Mutating a minibinder against an IS110 family transposase

The target is an IS110 family transposase from Gammaproteobacteria, or possibly one domain of it. The site is mostly helical, with exposed hydrophobic side chains among charged and polar ones, and the design set against it is an 86-residue minibinder. All structures and changes in binding here come from computation, not experiment.

Target sequence: MTHKTDKSDAAMLSYYGEEQPQDIRLWQPEAPEVRELKSLMRRLSALEKDKQREHNRLESCEISDTSDRVRQSLHEMITVIEVEIEKLKQNIDEHINRHPPLKKNRQLLESIKGIGEVMSRELTYLFAAKRFKTAKQVAAYMGLIPKLKESGKIKGYTALSKTGPSHLRAKLYMAAVTAKQHNPDIRRQYERLLAAGKTKMSALGAAMRKLVQVCFGVVKNQSEFQVQTA

Starting binder: DDDDDDDFSPKEQALIRELARELKPDFEKNGFNWSDDDMYQLMRFGFREFPEPEDLLDFFNALAEFGFDAQRLYRKFKRVLRRYLA

A model of the two together, with the target as the first chain:
């Protein structure tokens, strides 16, 4: 949202008829298509949580010998939620396709080997909703910064930071394994890190970080990823 | 390297390997022709990032976006877990 100190500066500049880019940017609202995408994505998250809650209730019924009618009601509700989730995913995809800046960003993301439909949707939303300036900021947001072991005599990388959205990291992990197999740049990095003595988990964490940084780069530069040649 | 991971005991590592083997056919049906090692590392990632049972179902739900049946994966997990707790 706007910064209060910058608000007075923007009002003064408008009064004199001159524009200052920084003040104007602070007062501009989100594009309507981004606001709508955020609303759709938030609704999707809510439905996924509702589905999980119904599944937890169904699991409790298995323990407590609950009425067949109650179990049937839970199954029917889960079906309704699943249908709504799929419909909402279609609506999100159609929304992205109807708006050229979003559609182009998704196409750029999908040009990266390892980035399919799932990750391109998630990252199209993330980059539209957040105003990252650097690839490092994206990696930090997603919890992809390696941690050093604090104990013992020998330093090692054992885990990624666990800050940020864990479900998005899981999806990115899937993309990283795919990229390790099919993206020559990611595969070379992975193999180099293993040869240097890194654990497989550390090397896959680095692959996740490089993938999301490449994704940010293609969107920021508005140009497809180019294979590294030497 | 994998054997030097002190996050999981040898028994837990065996559980993770068995789960990885159990889930590999589901991955192949969805077009993910991953090695045994890739499957093991994915399950190890899941247990590390989602350590509570309810969190692990969230992990499988995240995978569902790729065409998996999260409940089927979770049922296979519970079956493998019961064998290790028996």
């Amino acid at each position: 949202m706007t910064h209060k100190t910058d608000k007075s500066d923007a009002a003064m500049l408008s009064y004199y008829g001159e524009e200052q880019p920084q003040d104007i940017r602070l007062w501009q609202p989100e594009a309507p298509e981004v606001r709508e995408l955020k609303s759709l994505m938030r609704r999707l998250s809510a439905l996924e949580k509702d589905k999980q809650r119904e599944h937890n209730r169904l699991e409790s019924c298995e323990i407590s010998d609950t009425s067949d009618r109650v179990r049937q009601s839970l199954h029917e509700m889960i079906t309704v939620i699943e249908v709504e989730i799929e419909k909402l995913k279609q609506n999100i995809d159609e929304h992205i396709n109807r708006h050229p800046p979003l559609k182009k960003n998704r196409q750029l993301l999908e040009s990266i080997k390892g980035i399919g439909e799932v990750m391109s949707r998630e990252l199209t939303y993330l980059f539209a909703a957040k105003r990252f300036k650097t690839a490092k900021q994206v990696a930090a947001y997603m919890g992809l910064i390696p941690k050093l072991k604090e104990s013992g005599k020998i330093k090692g990388y054992t885990a990624l930071s666990k800050t940020g959205p864990s479900h998005l990291r899981a999806k990115l992990y899937m993309a990283a394994v795919t990229a390790k197999q099919h993206n020559p740049d990611i595969r070379r990095q992975y193999e180099r890190l293993l040869a240097a003595g890194k654990t497989k988990m550390s090397a896959l964490g680095a692959a996740m970080r490089k993938l999301v940084q490449v994704c940010f780069g293609v969107v920021k530069n508005q140009s497809e990823f180019q294979v590294q040649t030497a | 390297d994998d054997d030097d991971d002190d996050d999981f005991s040898p028994k837990e590592q065996a559980l993770i390997r068995e789960l990885a083997r159990e889930l590999k056919p589901d991955f192949e049906k969805n077009g993910f022709n991953w090695s045994d090692d890739d499957m093991y590392q994915l399950m190890r990632f899941g247990f590390r990032e989602f350590p509570e049972p309810e969190d692990l179902l969230d992990f499988f739900n995240a995978l569902a976006e790729f065409g998996f049946d999260a409940q089927r994966l979770y049922r296979k997990f519970k079956r493998v877990l019961r064998r290790y707790l028996a």

At the start, the binder gathers hydrophobic side chains around the target's Ala170, Tyr173, Met174 and Val177, while its third and fourth helices reach the target's Gln52, His55 and Glu59. Each mutant is made from, and compared with, the best design so far, called the incumbent. Mutated residues always belong to the binder, and the residues they touch to the target.

The first mutant combines Asp7Gly, Ile16Gln and Asp58Glu. Asp7 and Ile16 have no lasting contact, while Asp58, in helix 3, grazes the target's Gln52. This mutant is predicted to bind more tightly and becomes the incumbent. Glu58 rests against Gln52, though the binder's Glu65 loses a salt bridge to Arg121. Glutamate's extra reach may help, but the other two mutations could contribute.

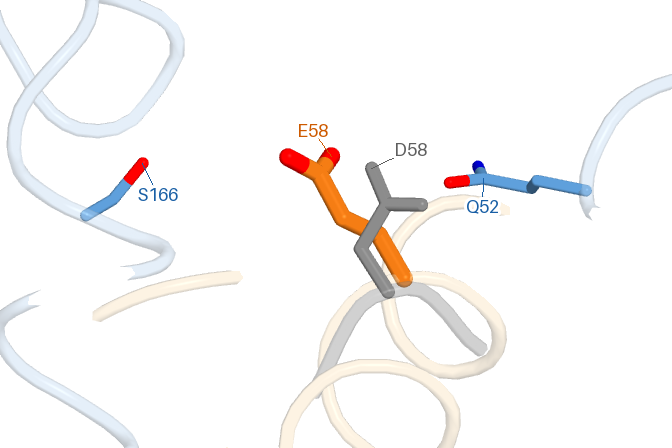
Asp58Glu beside the target's Gln52 and Ser166, with the old side chain gray, the new one orange and target residues blue. Dashes in these pictures mark polar contacts in a single prediction; a bond that most other predictions lack is treated as absent in the text.

Next come Pro51Tyr and Glu52Trp, at loop positions off the interface, and Lys78Ala, whose lysine forms salt bridges from helix 4 to the target's Glu59 and Glu62. The modelled interaction gets much weaker. Ala78 keeps neither bridge, and the binder's Leu57 leaves Gln52. Losing a positive charge beside two acids is a plausible cause, as is losing a proline that may shape the loop.

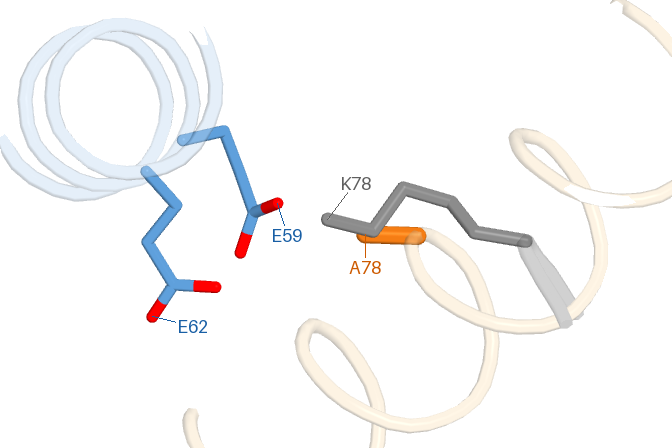
Lys78Ala with the target's Glu59 and Glu62.

Asp5Arg, Leu42His and Phe66Arg follow. Asp5 only brushes Thr199, but Leu42 in helix 2 lies against Tyr173 and Met174, and Phe66 in helix 3 against Val118, Lys171 and Met174. The set is expected to hurt badly. His42 hydrogen-bonds to Tyr173 and Arg66 to Thr178, but the binder shifts, and its Phe27 and Trp34 come off Met174. The new polar contacts probably cannot repay the disrupted hydrophobic packing.

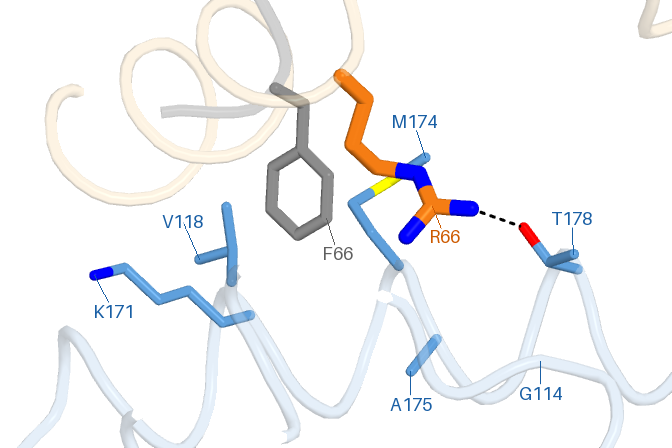
Phe66Arg among target residues including Val118, Lys171, Met174 and Thr178.

Asn61His changes a helix 3 residue that skims the target's Lys51, Gln52, His55 and His167, and Gln71Leu a helix 4 residue lying on His55. The pair is predicted to be helpful and is carried forward. His61 settles against Lys51, Gln52 and His55, hydrogen-bonding to the last, while Leu71 covers His55 and Glu59. The binder's Arg75 gains a salt bridge to Glu59, and its Glu58 reaches His167. The ring and the leucine seem to fill this polar surface better than the two amides, though their shares cannot be separated.

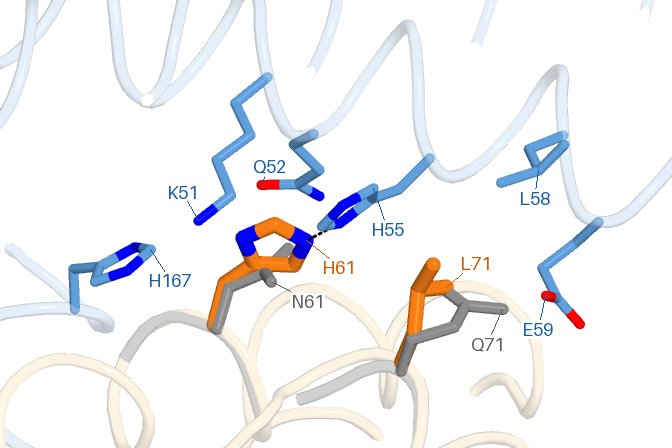
Asn61His and Gln71Leu near the target's Lys51, Gln52, His55 and Glu59.

Trp34Phe alters a loop residue sitting on Met174 and Val177, and comes with Asp55Glu, at a position with no steady partner. Binding is predicted to be weaker. Phe34 touches the same two residues, while the binder's Glu58 loses His167. The smaller ring may cover the patch less fully, although the contacts do not establish that.

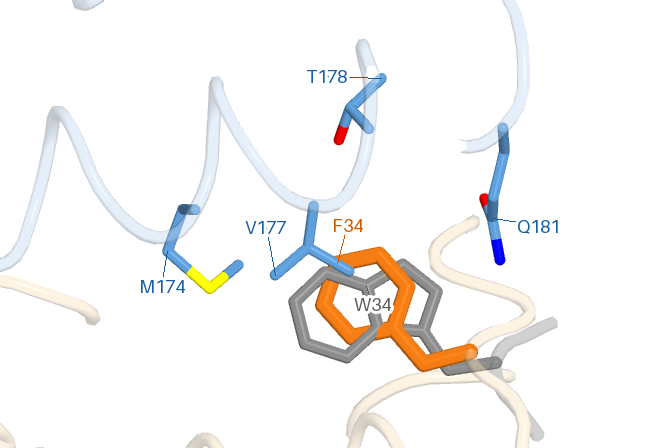
Trp34Phe with the target's Met174, Val177, Thr178 and Gln181.

Asp5Ser is paired with Ala62Leu. In the incumbent, Asp5 leans on Thr199, and Ala62, in helix 3, on His167. The modelled interaction weakens. Ser5 lets go, and although Leu62 adds Ala170 and Lys171, the binder's Phe59 loses Ala170 and its Glu65 loses Val118 and Lys171. Leucine may be crowding out its neighbors.

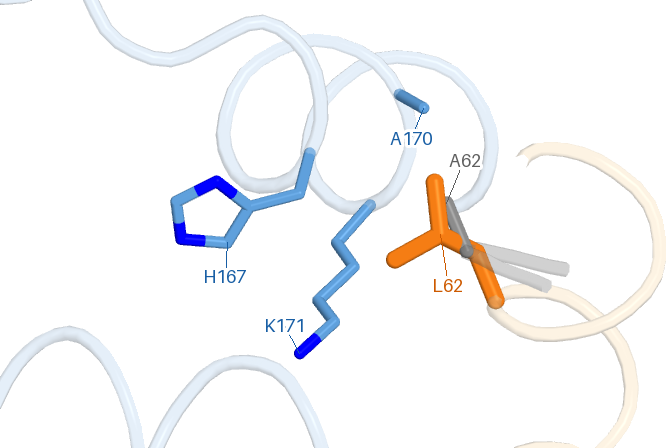
Ala62Leu facing the target's His167, Ala170 and Lys171.

Another mutant joins Trp34Phe and Asp55Glu to Arg21Lys in helix 1. Of the old residues, only Trp34 holds the target, at Met174 and Val177. The combination is expected to hurt. Phe34 retains both partners and the binder's Asn33 gains a backbone hydrogen bond to Gln181, but its Asp38 loses Gln181 and its Glu58 loses His167. The repeat casts suspicion on Trp34Phe, Asp55Glu or both.

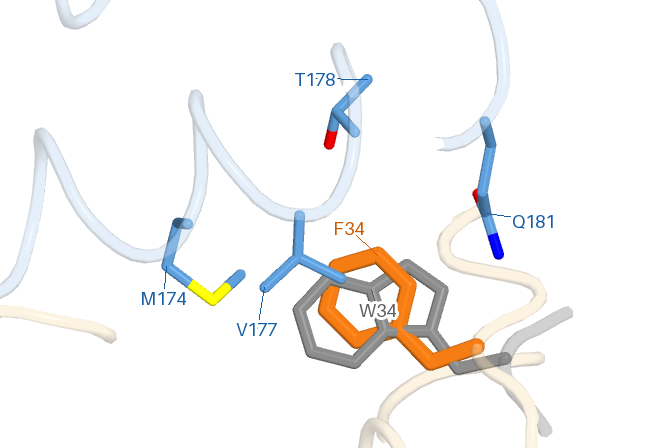
Trp34Phe alongside Met174, Val177, Thr178 and Gln181 of the target.

Asp3Tyr, Gln41Lys and Phe68Asp arrive together. Asp3 has no regular partner; Gln41, in helix 2, makes a backbone hydrogen bond with Tyr173 and touches Lys200; and the loop residue Phe68 lies on Met174. This mutant is predicted to bind far more weakly. It cannot be placed reliably, so its contacts are unknown. A positive charge beside Lys200 and an acid against Met174 are both plausible liabilities.

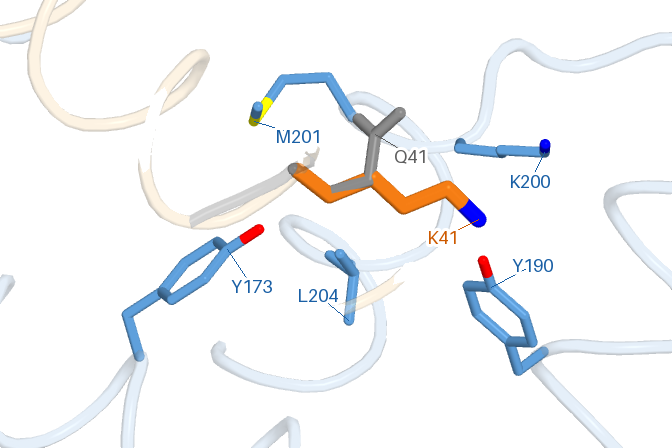
Gln41Lys laid onto the incumbent's pose, near the target's Tyr173, Lys200 and Leu204.

The next set is Asn30Ala, Trp34Phe and Glu65Ala. Asn30 is off the interface and Trp34 covers Met174 and Val177, while Glu65, in helix 3, touches Lys89, Val118 and Lys171 close to the target's Glu48. Overall the set is predicted to be harmless, with no clear gain, and the incumbent stays. Phe34 keeps its partners, and Ala65 touches only Val118. Removing an acid near Glu48 may offset a cost of the smaller ring.

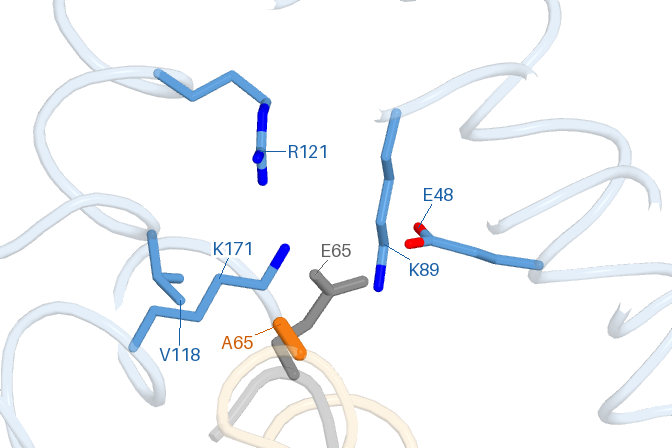
Glu65Ala with the target's Glu48, Lys89, Val118, Arg121 and Lys171.

Glu65Ala then appears with Asp55Glu and Leu56Met, so the same acid near Glu48 changes alongside two helix 3 residues without lasting contacts. The modelled interaction gets stronger, and all three mutations enter the incumbent. Ala65 fits against Val118 and Lys171, while Glu55 and Met56 stay off the target. Relief of charge repulsion is a likely reason, though no mutant isolates it. With Asp55Glu tolerated here, Trp34Phe looks the likelier source of their earlier joint losses.

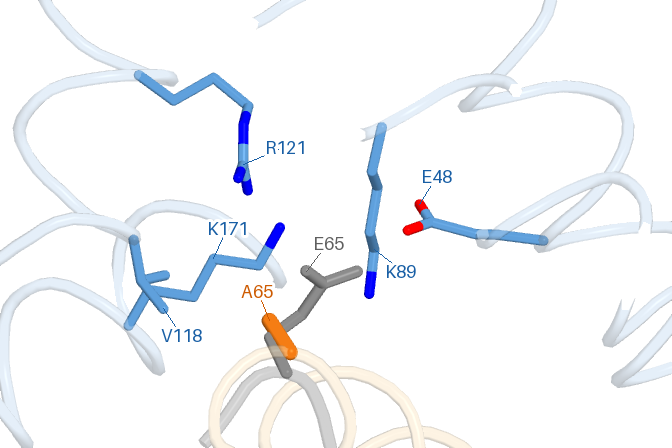
Glu65Ala amid target residues including Glu48, Val118 and Lys171.

Phe45Trp and Arg48Phe, both in helix 2, come with His61Gln. Phe45 nestles among Arg169, Ala170, Tyr173 and Met208, Arg48 touches Met201, and His61 holds Lys51, Gln52 and His55. The trio is predicted to be harmful. Phe48 adds Ile154, but Trp45 loses Arg169 and Ala170, and Gln61 keeps only Gln52. Tryptophan may be too bulky here, and glutamine seems a poor substitute for the histidine ring.

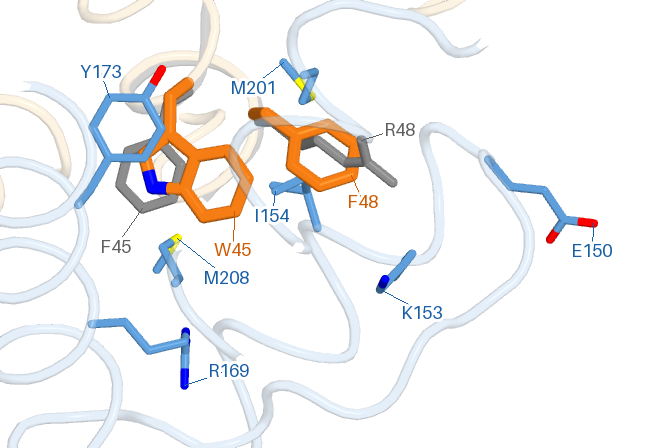
Phe45Trp and Arg48Phe near the target's Ile154, Arg169, Tyr173, Met201 and Met208.

In the mutant with Asp37Trp, Leu57Ser and His61Gln, the old aspartate forms a salt bridge with Lys200, the leucine lies on His55 and Asn56, and the histidine spans Lys51, Gln52 and His55. Predicted binding falls sharply. Trp37 still touches Lys200 but cannot pair with its charge. Ser57 hydrogen-bonds to Gln52 and Gln61 to His55, which apparently does not replace the lost bridge and packing.

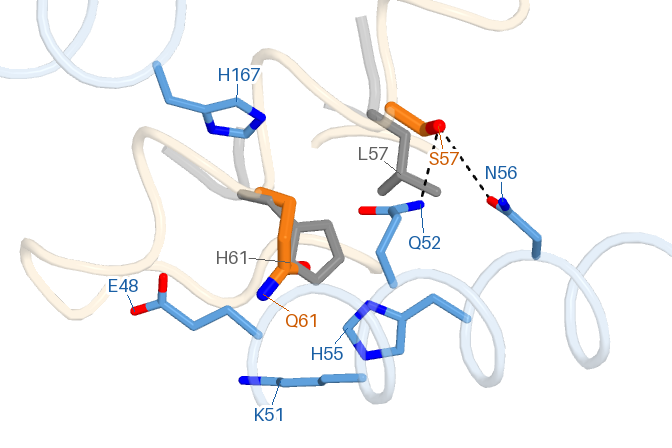
His61Gln and Leu57Ser beside the target's Lys51, Gln52, His55 and Asn56.

Phe50Tyr, Phe66His and Leu71Ser each add polarity. Phe50 rests on Ser166, Phe66 on Val118, Lys171 and Met174, and Leu71 on His55 and Glu59. The mutant is predicted to bind more weakly. Tyr50 makes only glancing contact, His66 loses Lys171, and Ser71 hydrogen-bonds to His55 while the binder's His61 stops doing so. Reduced nonpolar coverage is a likely cause.

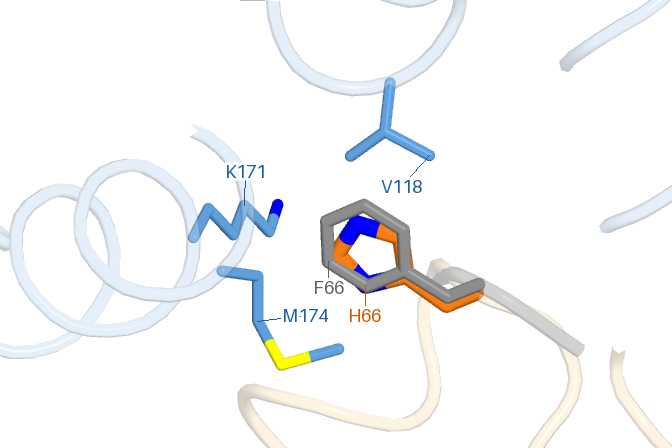
Phe66His with the target's Val118, Lys171 and Met174.

Phe45Leu replaces the ring among Arg169, Ala170, Tyr173 and Met208, while Glu58Ser shortens a side chain touching Gln52 and His167. These mutations are expected to hurt. Leu45 keeps Tyr173 but trades the others for Met201 and Leu204, and the binder's Gln41 loses its hydrogen bond with Tyr173. Ser58 hydrogen-bonds to His167 and leaves Gln52. Either replacement may be too small for its space.

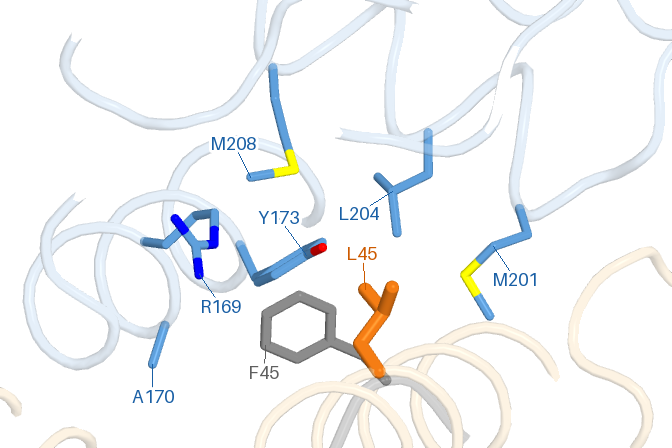
Phe45Leu among the target's Arg169, Ala170, Tyr173, Met201, Leu204 and Met208.

Asp6Val, Asp37Glu and Leu63Ile change residues that contact Met201, Lys200 and Met174, respectively. The modelled interaction is about the same, so the incumbent remains. Val6 leaves the target, Glu37 preserves the salt bridge, and Ile63 keeps Met174 while adding Ala170. At positions 37 and 63, chemical character may matter more than exact shape.

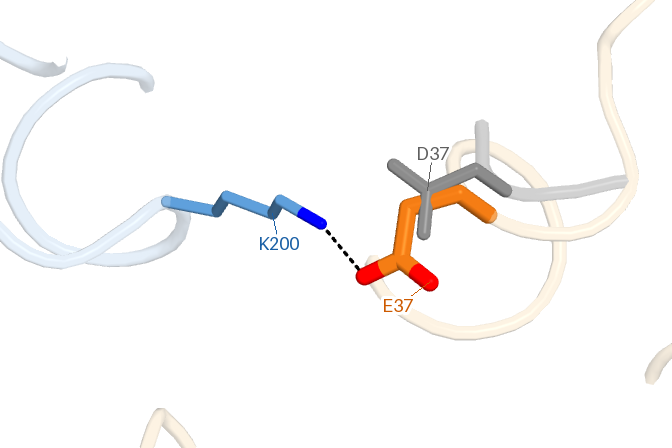
Asp37Glu next to the target's Lys200.

Asp38Met, Gln41Phe and Glu49Met all fall in helix 2. Asp38 touches Val177, pairs with Lys180 and hydrogen-bonds to Gln181; Gln41 engages Tyr173 and Lys200; and Glu49 pairs with Arg169. The set is predicted to be very harmful, and no dependable binding position emerges. Methionine can form neither salt bridge, which may explain the loss, though the bulk of Phe41 could also matter.

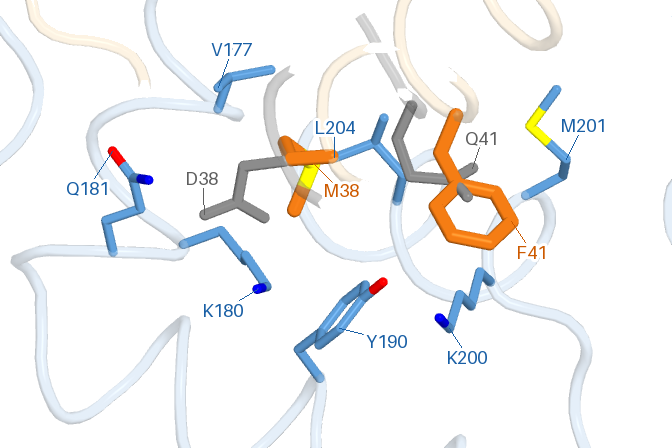
Gln41Phe and Asp38Met with target residues including Val177, Lys180, Gln181 and Lys200.

Arg48Trp, Ala65Asp and Lys78Pro span three helices. Arg48 lies on Met201, Ala65 on Val118 and Lys171, and Lys78 pairs with Glu59. Binding is expected to be far weaker, with a placement too uncertain to read contacts from. Aspartate would return an acid to the vicinity of the target's Glu48, and proline removes a charge and may disrupt helix 4.

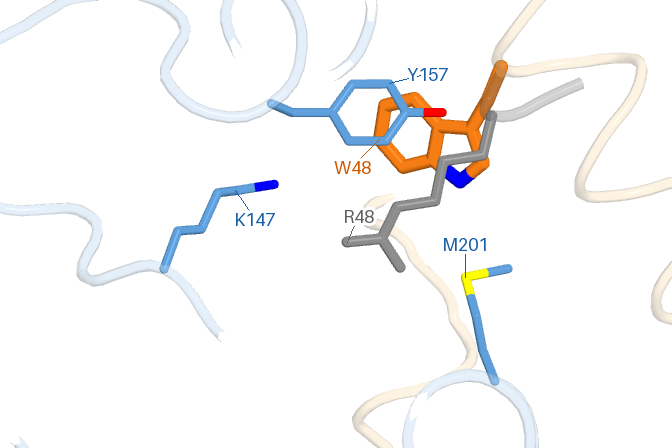
Arg48Trp laid onto the incumbent's pose, with the target's Lys147, Tyr157 and Met201.

Phe32Ile and Phe68Leu change two loop rings on Met174, and Phe45Tyr the ring among Arg169, Ala170, Tyr173 and Met208. Predicted binding is essentially unchanged, and the mutations are not kept. Ile32 and Leu68 merely graze Met174, while Tyr45 swaps Arg169 for Met201. Tyrosine seems to preserve most of the ring's fit, but the contacts do not explain why looser coverage of Met174 is tolerated.

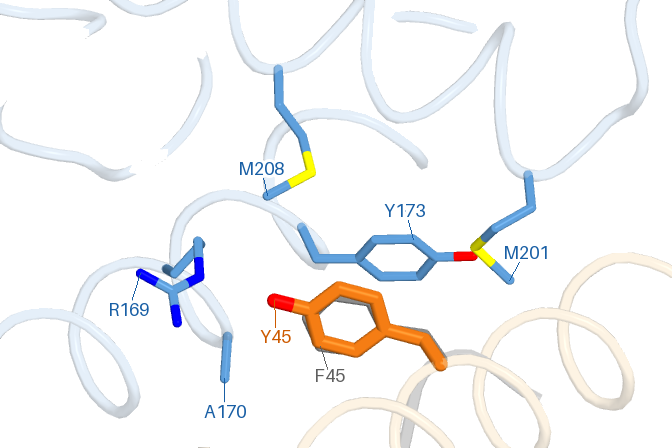
Phe45Tyr among the target's Arg169, Ala170, Tyr173, Met201 and Met208.

The best design overall carries Asp7Gly, Ile16Gln, Asp55Glu, Leu56Met, Asp58Glu, Asn61His, Glu65Ala and Gln71Leu, and is predicted to bind far more tightly than the starting binder, with a confidently modelled interface.

Final binder: DDDDDDGFSPKEQALQRELARELKPDFEKNGFNWSDDDMYQLMRFGFREFPEPEEMLEFFHALAAFGFDALRLYRKFKRVLRRYLA

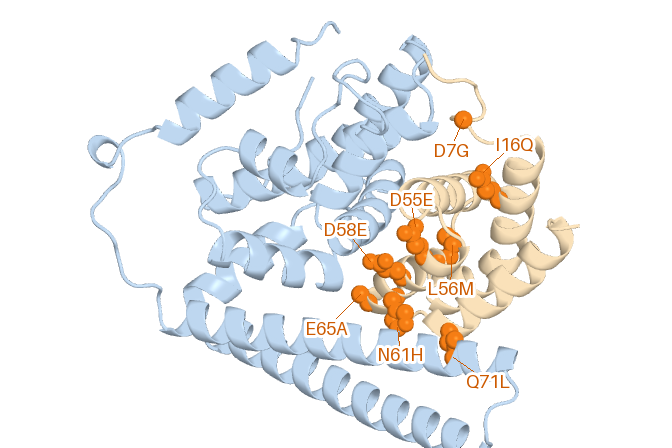
The final complex, with the target pale blue, the binder pale orange and side chains that differ from the start as orange spheres.

Because the mutations come in groups, lessons about single positions are inferences. The predictions favor a hydrophobic center over the target's Ala170, Tyr173, Met174 and Val177, supplied by the binder's Trp34, Leu42 and Phe66, with phenylalanine or tyrosine at 45 and leucine or isoleucine at 63. Around it they favor complementary charges: acids at binder positions 37, 38 and 49 for the target's Lys200, Lys180 and Arg169, and bases at 75 and 78 for its Glu59 and Glu62. Along the target's Gln52 and His55, they prefer side chains large enough to lie across the surface, namely the binder's Leu57, Glu58, His61 and Leu71, while small alanines suit positions 62 and 65.

They disfavor polar or charged replacements in the hydrophobic center, tryptophan's bulk at binder position 45 and leucine's at 62, an acid at 65, proline in helix 4, the loss of those surrounding salt bridges, and trading a well-packed side chain for a serine and its hydrogen bond.